Designing a nanobody against a DUF1476 domain-containing protein

The target is a DUF1476 domain-containing protein from Hyphomicrobiales.

Target sequence: MSALKKRARALEDEFAYQQEFMFKAQARRNALLGLWAANTMHRPDGDAYARELAMADVGAPDGAFNRVRADLRSAGVDCPDEELRDRMVVMLKDVARDMRGY

Starting nanobody, numbered sequentially along the chain: QVQLQESGGGLVQAGGSLRLSCAASERLFNIETMGWFRQGPGKEREFAAAIYFLNNRTYYADSVKGRFTISRDNDKNTVYLQMNSLKPDDTAVYYCAASTEILPRNPDDPDVYDYWGQGTQVTVSS

Backbone model:
């Protein structure tokens, strides 16, 4: 295999790793959001709620955000959209750091 | 090559204690659940304990509840099984197992686990 072909494969492998990493980080962030939201709403089914949220963005951008926003409103919990977005950003940063092991 | 590495097995007198460790390879960045299974002489492999990484919720087989404790390092993919009040019936090969599934519904189901260690022998003499 030529040196150019070896470099091209290495870049493709790195891109695939980064995409898988981010997909897993977002799924874990959504599960954590679900645990927090279920606790905030005093739901007895926290693990089940978090499990459902882990994949809520598949095929639906902002799926987890929209689900949590609607459920919090229905439960009478005051959480403005900006506050919920900020919480999700912080959670994703923390998840990514923990997954890297730094 | 080794993705899960168990240690801590051995020979112990009844009533004694052992602590098993299992370290997952750093390449396994997406482990979400780890557990321990065991297989005694002439028996089927059976569930012992599991821990979810997301919330540290733990699960135990009835046969080990109160005697065994599963735990993990929060910053590592390493789990421990503290085994106290050991009985001859605890004699088995103990297998570490790991899954990428977040909060699996059935952590006692071996089909949940994607990776398995080679096993470590625990022998409890009377």
């Amino acid at each position: 295999m030529s040196a150019l072909k070896k470099r091209a494969r290495a870049l493709e492998d790195e891109f695939a790793y980064q995409q898988e990493f981010m997909f897993k980080a977002q799924a874990r962030r959504n599960a954590l959001l679900g645990l927090w939201a279920a606790n905030t709403m005093h739901r007895p089914d926290g693990d089940a709620y978090a499990r459902e949220l882990a994949m809520a963005d598949v095929g639906a951008p902002d799926g987890a955000f929209n689900r949590v926003r609607a459920d919090l409103r229905s439960a009478g919990v005051d959480c403005p959209d900006e506050e919920l977005r900020d919480r999700m950003v912080v959670m994703l940063k923390d998840v990514a750091r923990d997954m890297r092991g730094y | 090559q080794v993705q899960l590495q168990e240690s801590g097995g051995g020979l112990v007198q009844a009533g004694g204690s052992l602590r098993l460790s299992c370290a997952a390879s750093e390449r396994l960045f997406n482990i979400e659940t780890m557990g321990w299974f065991r297989q005694g002489p002439g028996k089927e492999r059976e569930f012992a304990a599991a821990i979810y990484f997301l919330n540290n919720r733990t699960y135990y087989a009835d046969s080990v509840k109160g005697r065994f404790t599963i735990s993990r390092d929060n910053d590592k993919n390493t789990v421990y099984l503290q085994m106290n009040s050991l009985k001859p019936d605890d004699t088995a090969v103990y297998y570490c197992a790991a899954s990428t599934e977040i909060l699996p519904r059935n952590p006692d189901d071996p089909d949940v686990y994607d990776y398995w260690g080679q096993g470590t022998q625990v022998t409890v003499s009377s």

All structures and binding changes here are computed predictions, not measurements.

Trial 1, flagging Y52->L/P104->D: probably far looser than the template, which is initially the starting design. The binder's Y52 in CDR2 and P104 in CDR3 only graze the target's D47 and R51, respectively. The variant has no reliable predicted pose, so contacts cannot explain the loss.

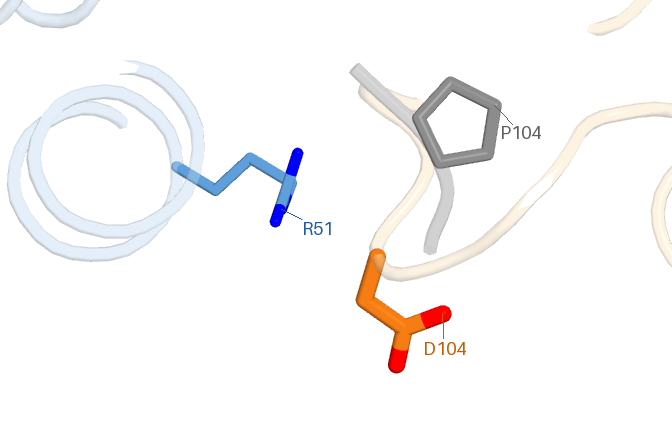
P104->D beside target R51, with the old side chain gray, the new one orange and target residues blue. Each close-up shows one of several predicted models, with close polar atoms joined by dashes; the text counts only contacts that most of the models share.

In trial 2, following F29->D/L54->F, the binder is predicted to bind much more weakly. Its F29 in CDR1 rests against the target's Y17, E20, F21 and M99, and its L54 in CDR2 against R28, A31, L32 and L35. No convincing pose emerges afterward. Charging one largely hydrophobic contact or crowding the other could each be responsible.

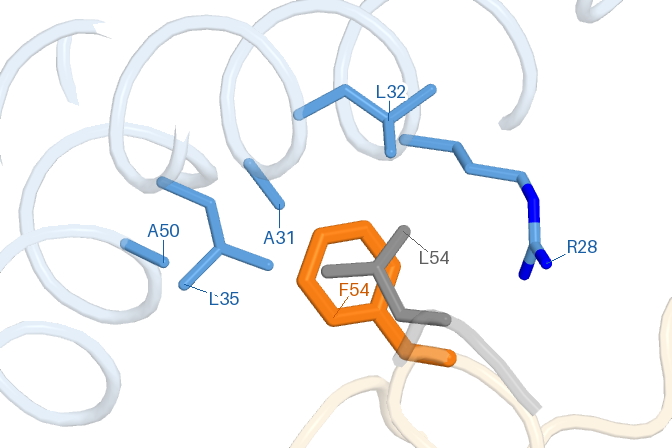
L54->F with target R28, A31, L32, L35 and A50.

In trial 3, F29->S/I102->V probably impairs binding. Serine only brushes the target's M99, leaving the rest of the ring's patch uncovered. In CDR3, valine keeps isoleucine's contact with target R28 but not A27, and the binder's L103 leaves target D47. Both smaller side chains likely bury too little surface.

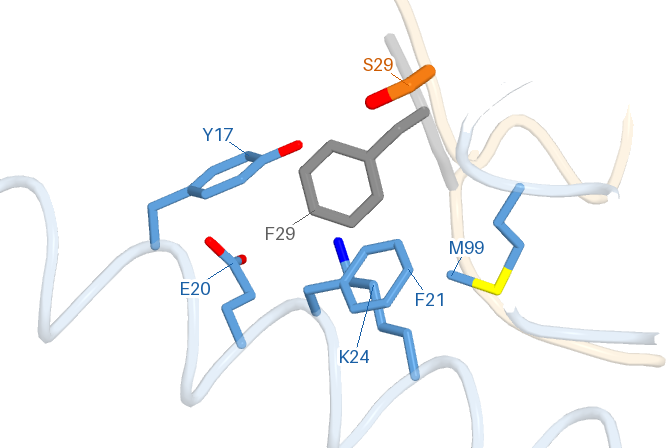
F29->S with target Y17, E20, F21, K24 and M99.

In trial 4, following Y52->N/I102->W, the target is expected to be bound far worse than by the template. Asparagine finds no stable partner. Tryptophan keeps the target's A27 and R28 and adds A54 and M55, but the binder's E32 stops packing against R28. Touching more residues need not mean a better fit.

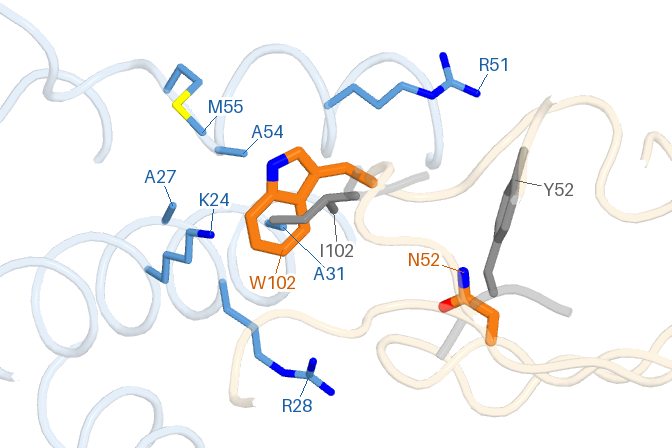
I102->W and Y52->N with target K24, A27, R28, A31, R51, A54 and M55.

Trial 5, flagging F29->Y/N30->D: probably tighter than the template. Tyrosine keeps a ring against the target's Y17, F21 and M99, trades E20 for K24, and gains a backbone hydrogen bond to R28. Aspartate still lies against target K24 and now forms a salt bridge with it, despite the nearby negative E20. Either edit could supply the gain, and both enter the template.

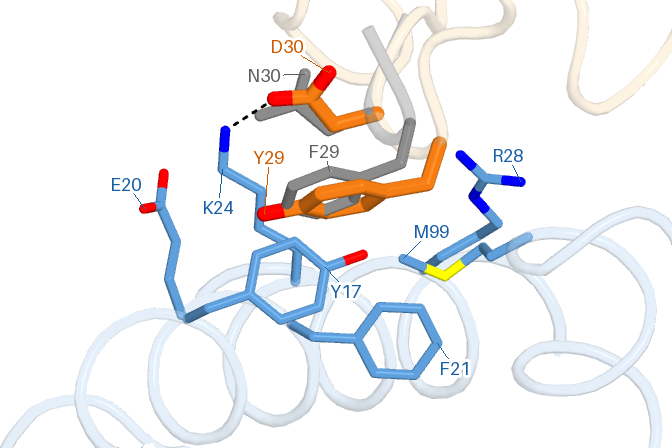
F29->Y and N30->D with target Y17, E20, F21, K24, R28 and M99.

In trial 6, following E32->D/N55->S, the binder is predicted to bind more strongly. The shorter acid in CDR1 bridges both K24 and R28 of the target, where glutamate reached only R28. Serine in CDR2 preserves the hydrogen bond to target D47 and adds contact with L35.

The binder's D30 gives up its salt bridge but escapes target E20, and D30 and I31 gain backbone hydrogen bonds to target K24 and R28, respectively. This suggests a better-seated CDR1. Both edits are carried forward.

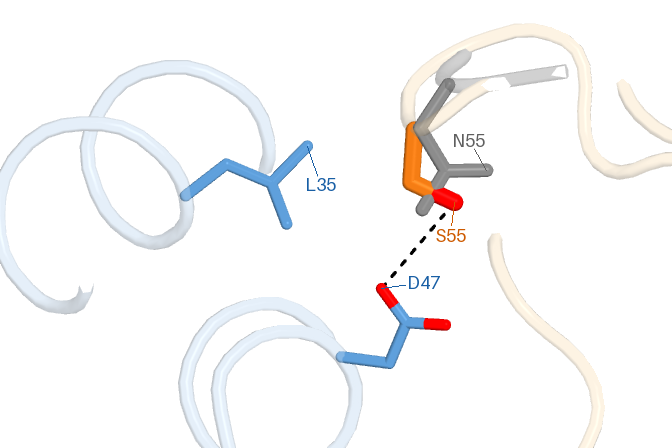
N55->S with target L35 and D47.

In trial 7, Y29->V/T100->Y probably impairs binding. Valine retains the target's M99 and the backbone bond to R28 but loses Y17, F21 and K24, while the binder's I31 loses its bond to R28. Binder position 100 in CDR3 bonds to target K24 through the backbone with either side chain, making the missing ring at 29 the likelier cause.

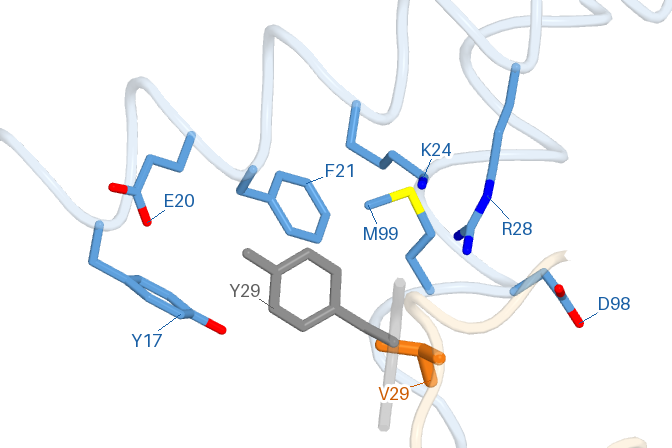
Y29->V with target Y17, E20, F21, K24, R28, D98 and M99.

In trial 8, following Y29->R/T100->E, the target is expected to be bound worse than by the template. Arginine, though long, keeps only the target contacts that valine kept, and glutamate adds no salt bridge to the backbone bond with target K24. The aromatic patch seems to need a ring, not just reach.

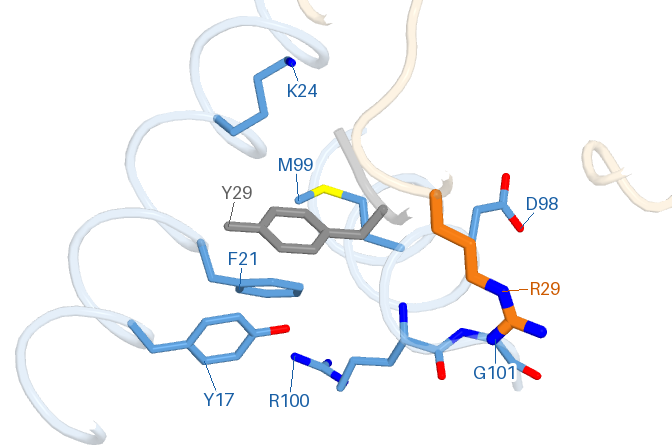
Y29->R with target Y17, F21, K24, D98, M99, R100 and G101.

Trial 9, flagging D30->N/D32->E: probably looser than the template. These edits restore two starting residues. Asparagine loses the backbone bond to target K24 and hardly meets it, while glutamate bridges only R28. The binder's I31 and I102 also lose their holds on target R28 and K24, respectively. This supports the aspartates as a pair, without separating their contributions.

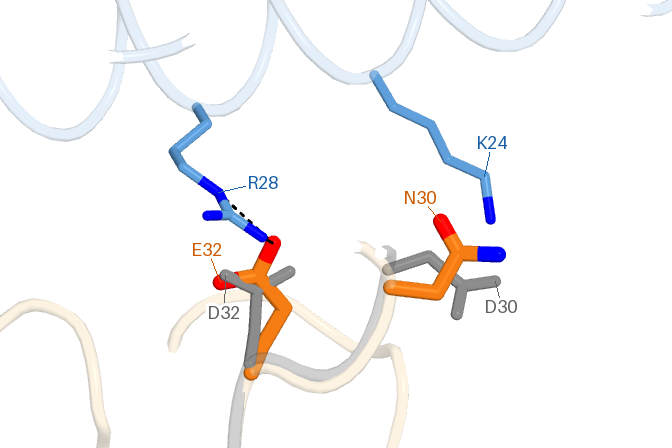
D32->E and D30->N with target K24 and R28.

In trial 10, following I31->R/R105->W, the binder is predicted to bind much more weakly. Its I31 makes a backbone bond to target R28, and its R105 in CDR3 lies against the like-charged target R51. The variant cannot be placed with confidence. A new arginine near R28 might be repelled, but the bulky tryptophan could also be at fault.

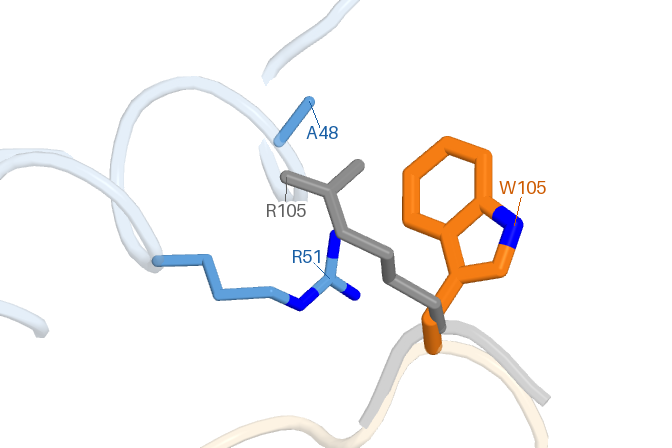
R105->W with target A48 and R51.

In trial 11, D30->N/I102->F probably impairs binding severely. Asparagine still hydrogen-bonds to target K24. Phenylalanine keeps the target's A27 but exchanges K24 and R28 for A31 and A54. The binder's Y29 leaves target F21, and both Y29 and I31 lose their backbone bonds to R28, suggesting that the larger ring may unsettle CDR1.

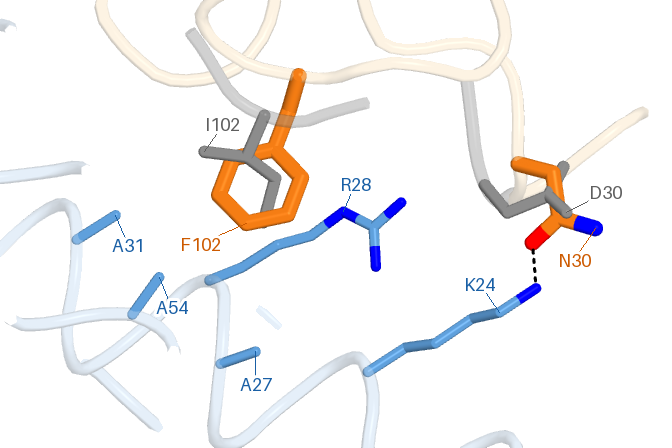
I102->F and D30->N with target K24, A27, R28, A31 and A54.

In trial 12, following R57->S/R105->E, the target is expected to be bound better than by the template. The binder's R57 in CDR2, initially salt-bridged to target D47, by now only skims it, whereas serine makes a hydrogen bond. Glutamate keeps the contact with target R51 and removes the like-charge pairing, though no salt bridge appears. Both changes plausibly help, and both join the template.

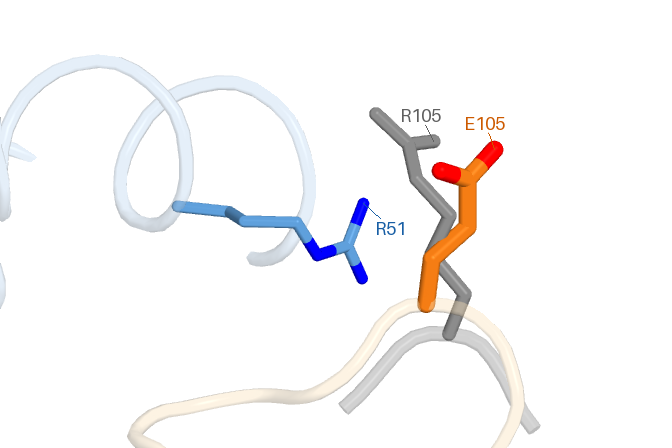
R105->E with target R51.

Trial 13, flagging I102->L/P104->I: probably far looser than the template. Leucine retains the target's A27 and R28 but loses K24, and position 104 still just grazes R51. CDR1 rearranges its bonds: D30 regains a salt bridge to target K24, D32 loses its own, and Y29 loses its backbone bond to R28. Altered branching at 102 or the loss of proline's stiffness could be the cause.

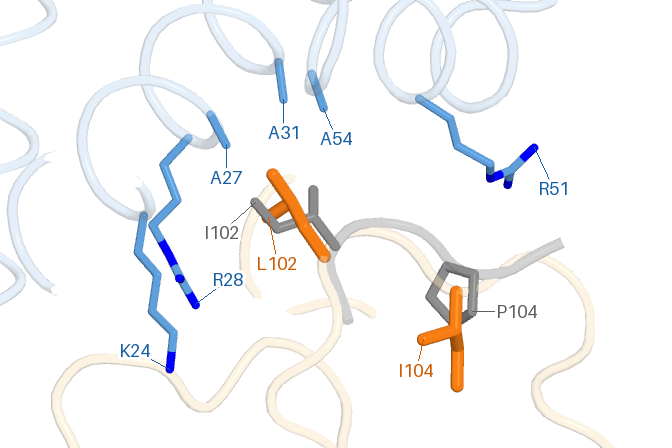
I102->L and P104->I with target K24, A27, R28, A31, R51 and A54.

In trial 14, following S55->I/S57->K, the binder is predicted to bind more weakly. Isoleucine keeps the target's L35 but has no hydroxyl for D47. Lysine forms a salt bridge with D47, yet the binder's Y52 and L103 come away from that residue, and its I102 leaves target K24. One charge pair apparently cannot replace the close fit of two serines.

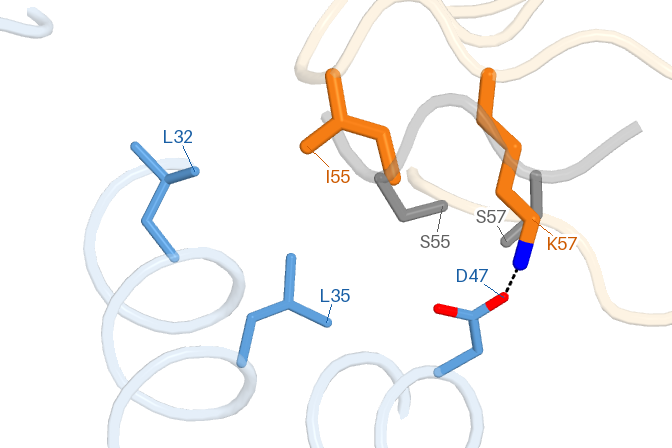
S55->I and S57->K with target L32, L35 and D47.

In trial 15, Y29->D/D32->Y probably impairs binding severely. The ring at 29, which now covers the target's Y17, F21, M99 and Y102, gives way to an acid with only glancing contacts. Tyrosine at 32 leans on target R28 but forfeits both salt bridges, and the binder's D30 regains only the one to K24. The ring and the acid each seem poorly suited to the other's site.

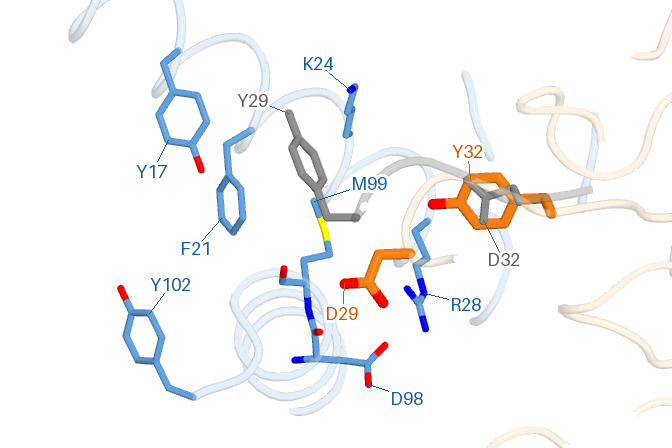
Y29->D and D32->Y with target Y17, F21, K24, R28, D98, M99 and Y102.

In trial 16, following I31->F/T100->L, the target is expected to be bound worse than by the template. Leucine preserves the backbone bond to target K24, but phenylalanine makes no lasting contact. The binder's Y29 loses its bond to target R28, and D30 shifts from K24 to R28. Position 31 may help shape CDR1.

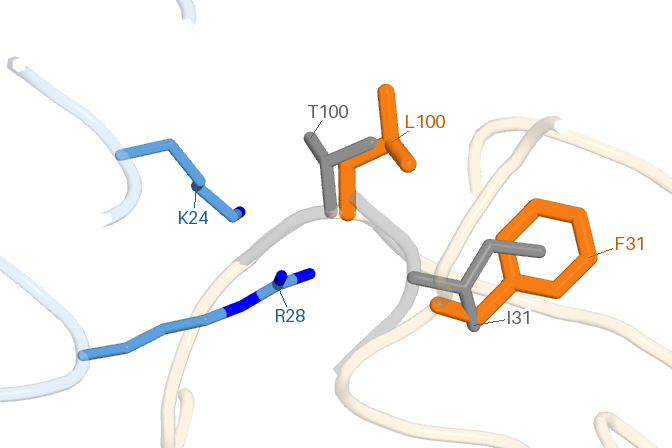
T100->L and I31->F with target K24 and R28.

The best design is the template from trial 12, carrying F29->Y/N30->D/E32->D/N55->S/R57->S/R105->E. It has a confidently modelled interface and is predicted to bind far better than the start.

Its sequence: QVQLQESGGGLVQAGGSLRLSCAASERLYDIDTMGWFRQGPGKEREFAAAIYFLSNSTYYADSVKGRFTISRDNDKNTVYLQMNSLKPDDTAVYYCAASTEILPENPDDPDVYDYWGQGTQVTVSS

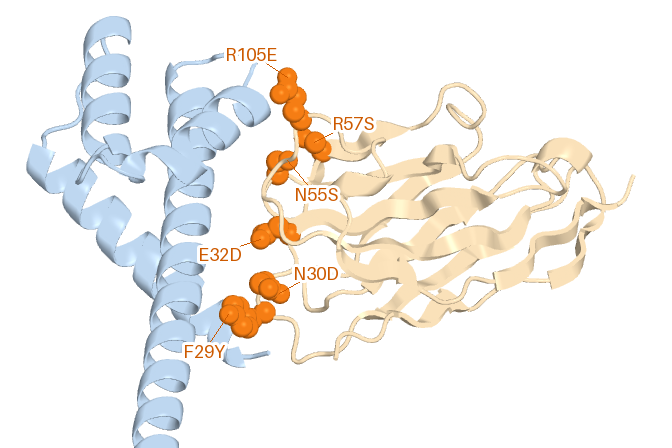
The final complex, with the target pale blue, the binder pale orange and side chains that differ from the start as orange spheres.

Because every trial pairs two edits, preferences at single positions are inferences. In CDR1, the predictions favor an aromatic ring at 29 against the target's Y17, F21, M99 and Y102, and aspartates at 30 and 32 facing its K24 and R28, with I31 kept between them. In CDR2, they favor keeping L54 against target R28 and L32, and placing serines at 55 and 57 to hydrogen-bond with target D47, which the binder's Y52 and Y59 also contact. In CDR3, they favor isoleucine at 102 against target K24, A27 and R28, with L103 spanning D47, A50 and R51, P104 retained, and glutamate at 105 beside R51.

The changes to avoid, on these predictions, are removing the ring at binder position 29, resizing or reshaping I102, adding bulk at 31, 55 or 57, and placing positive charge beside the target's R28 or R51.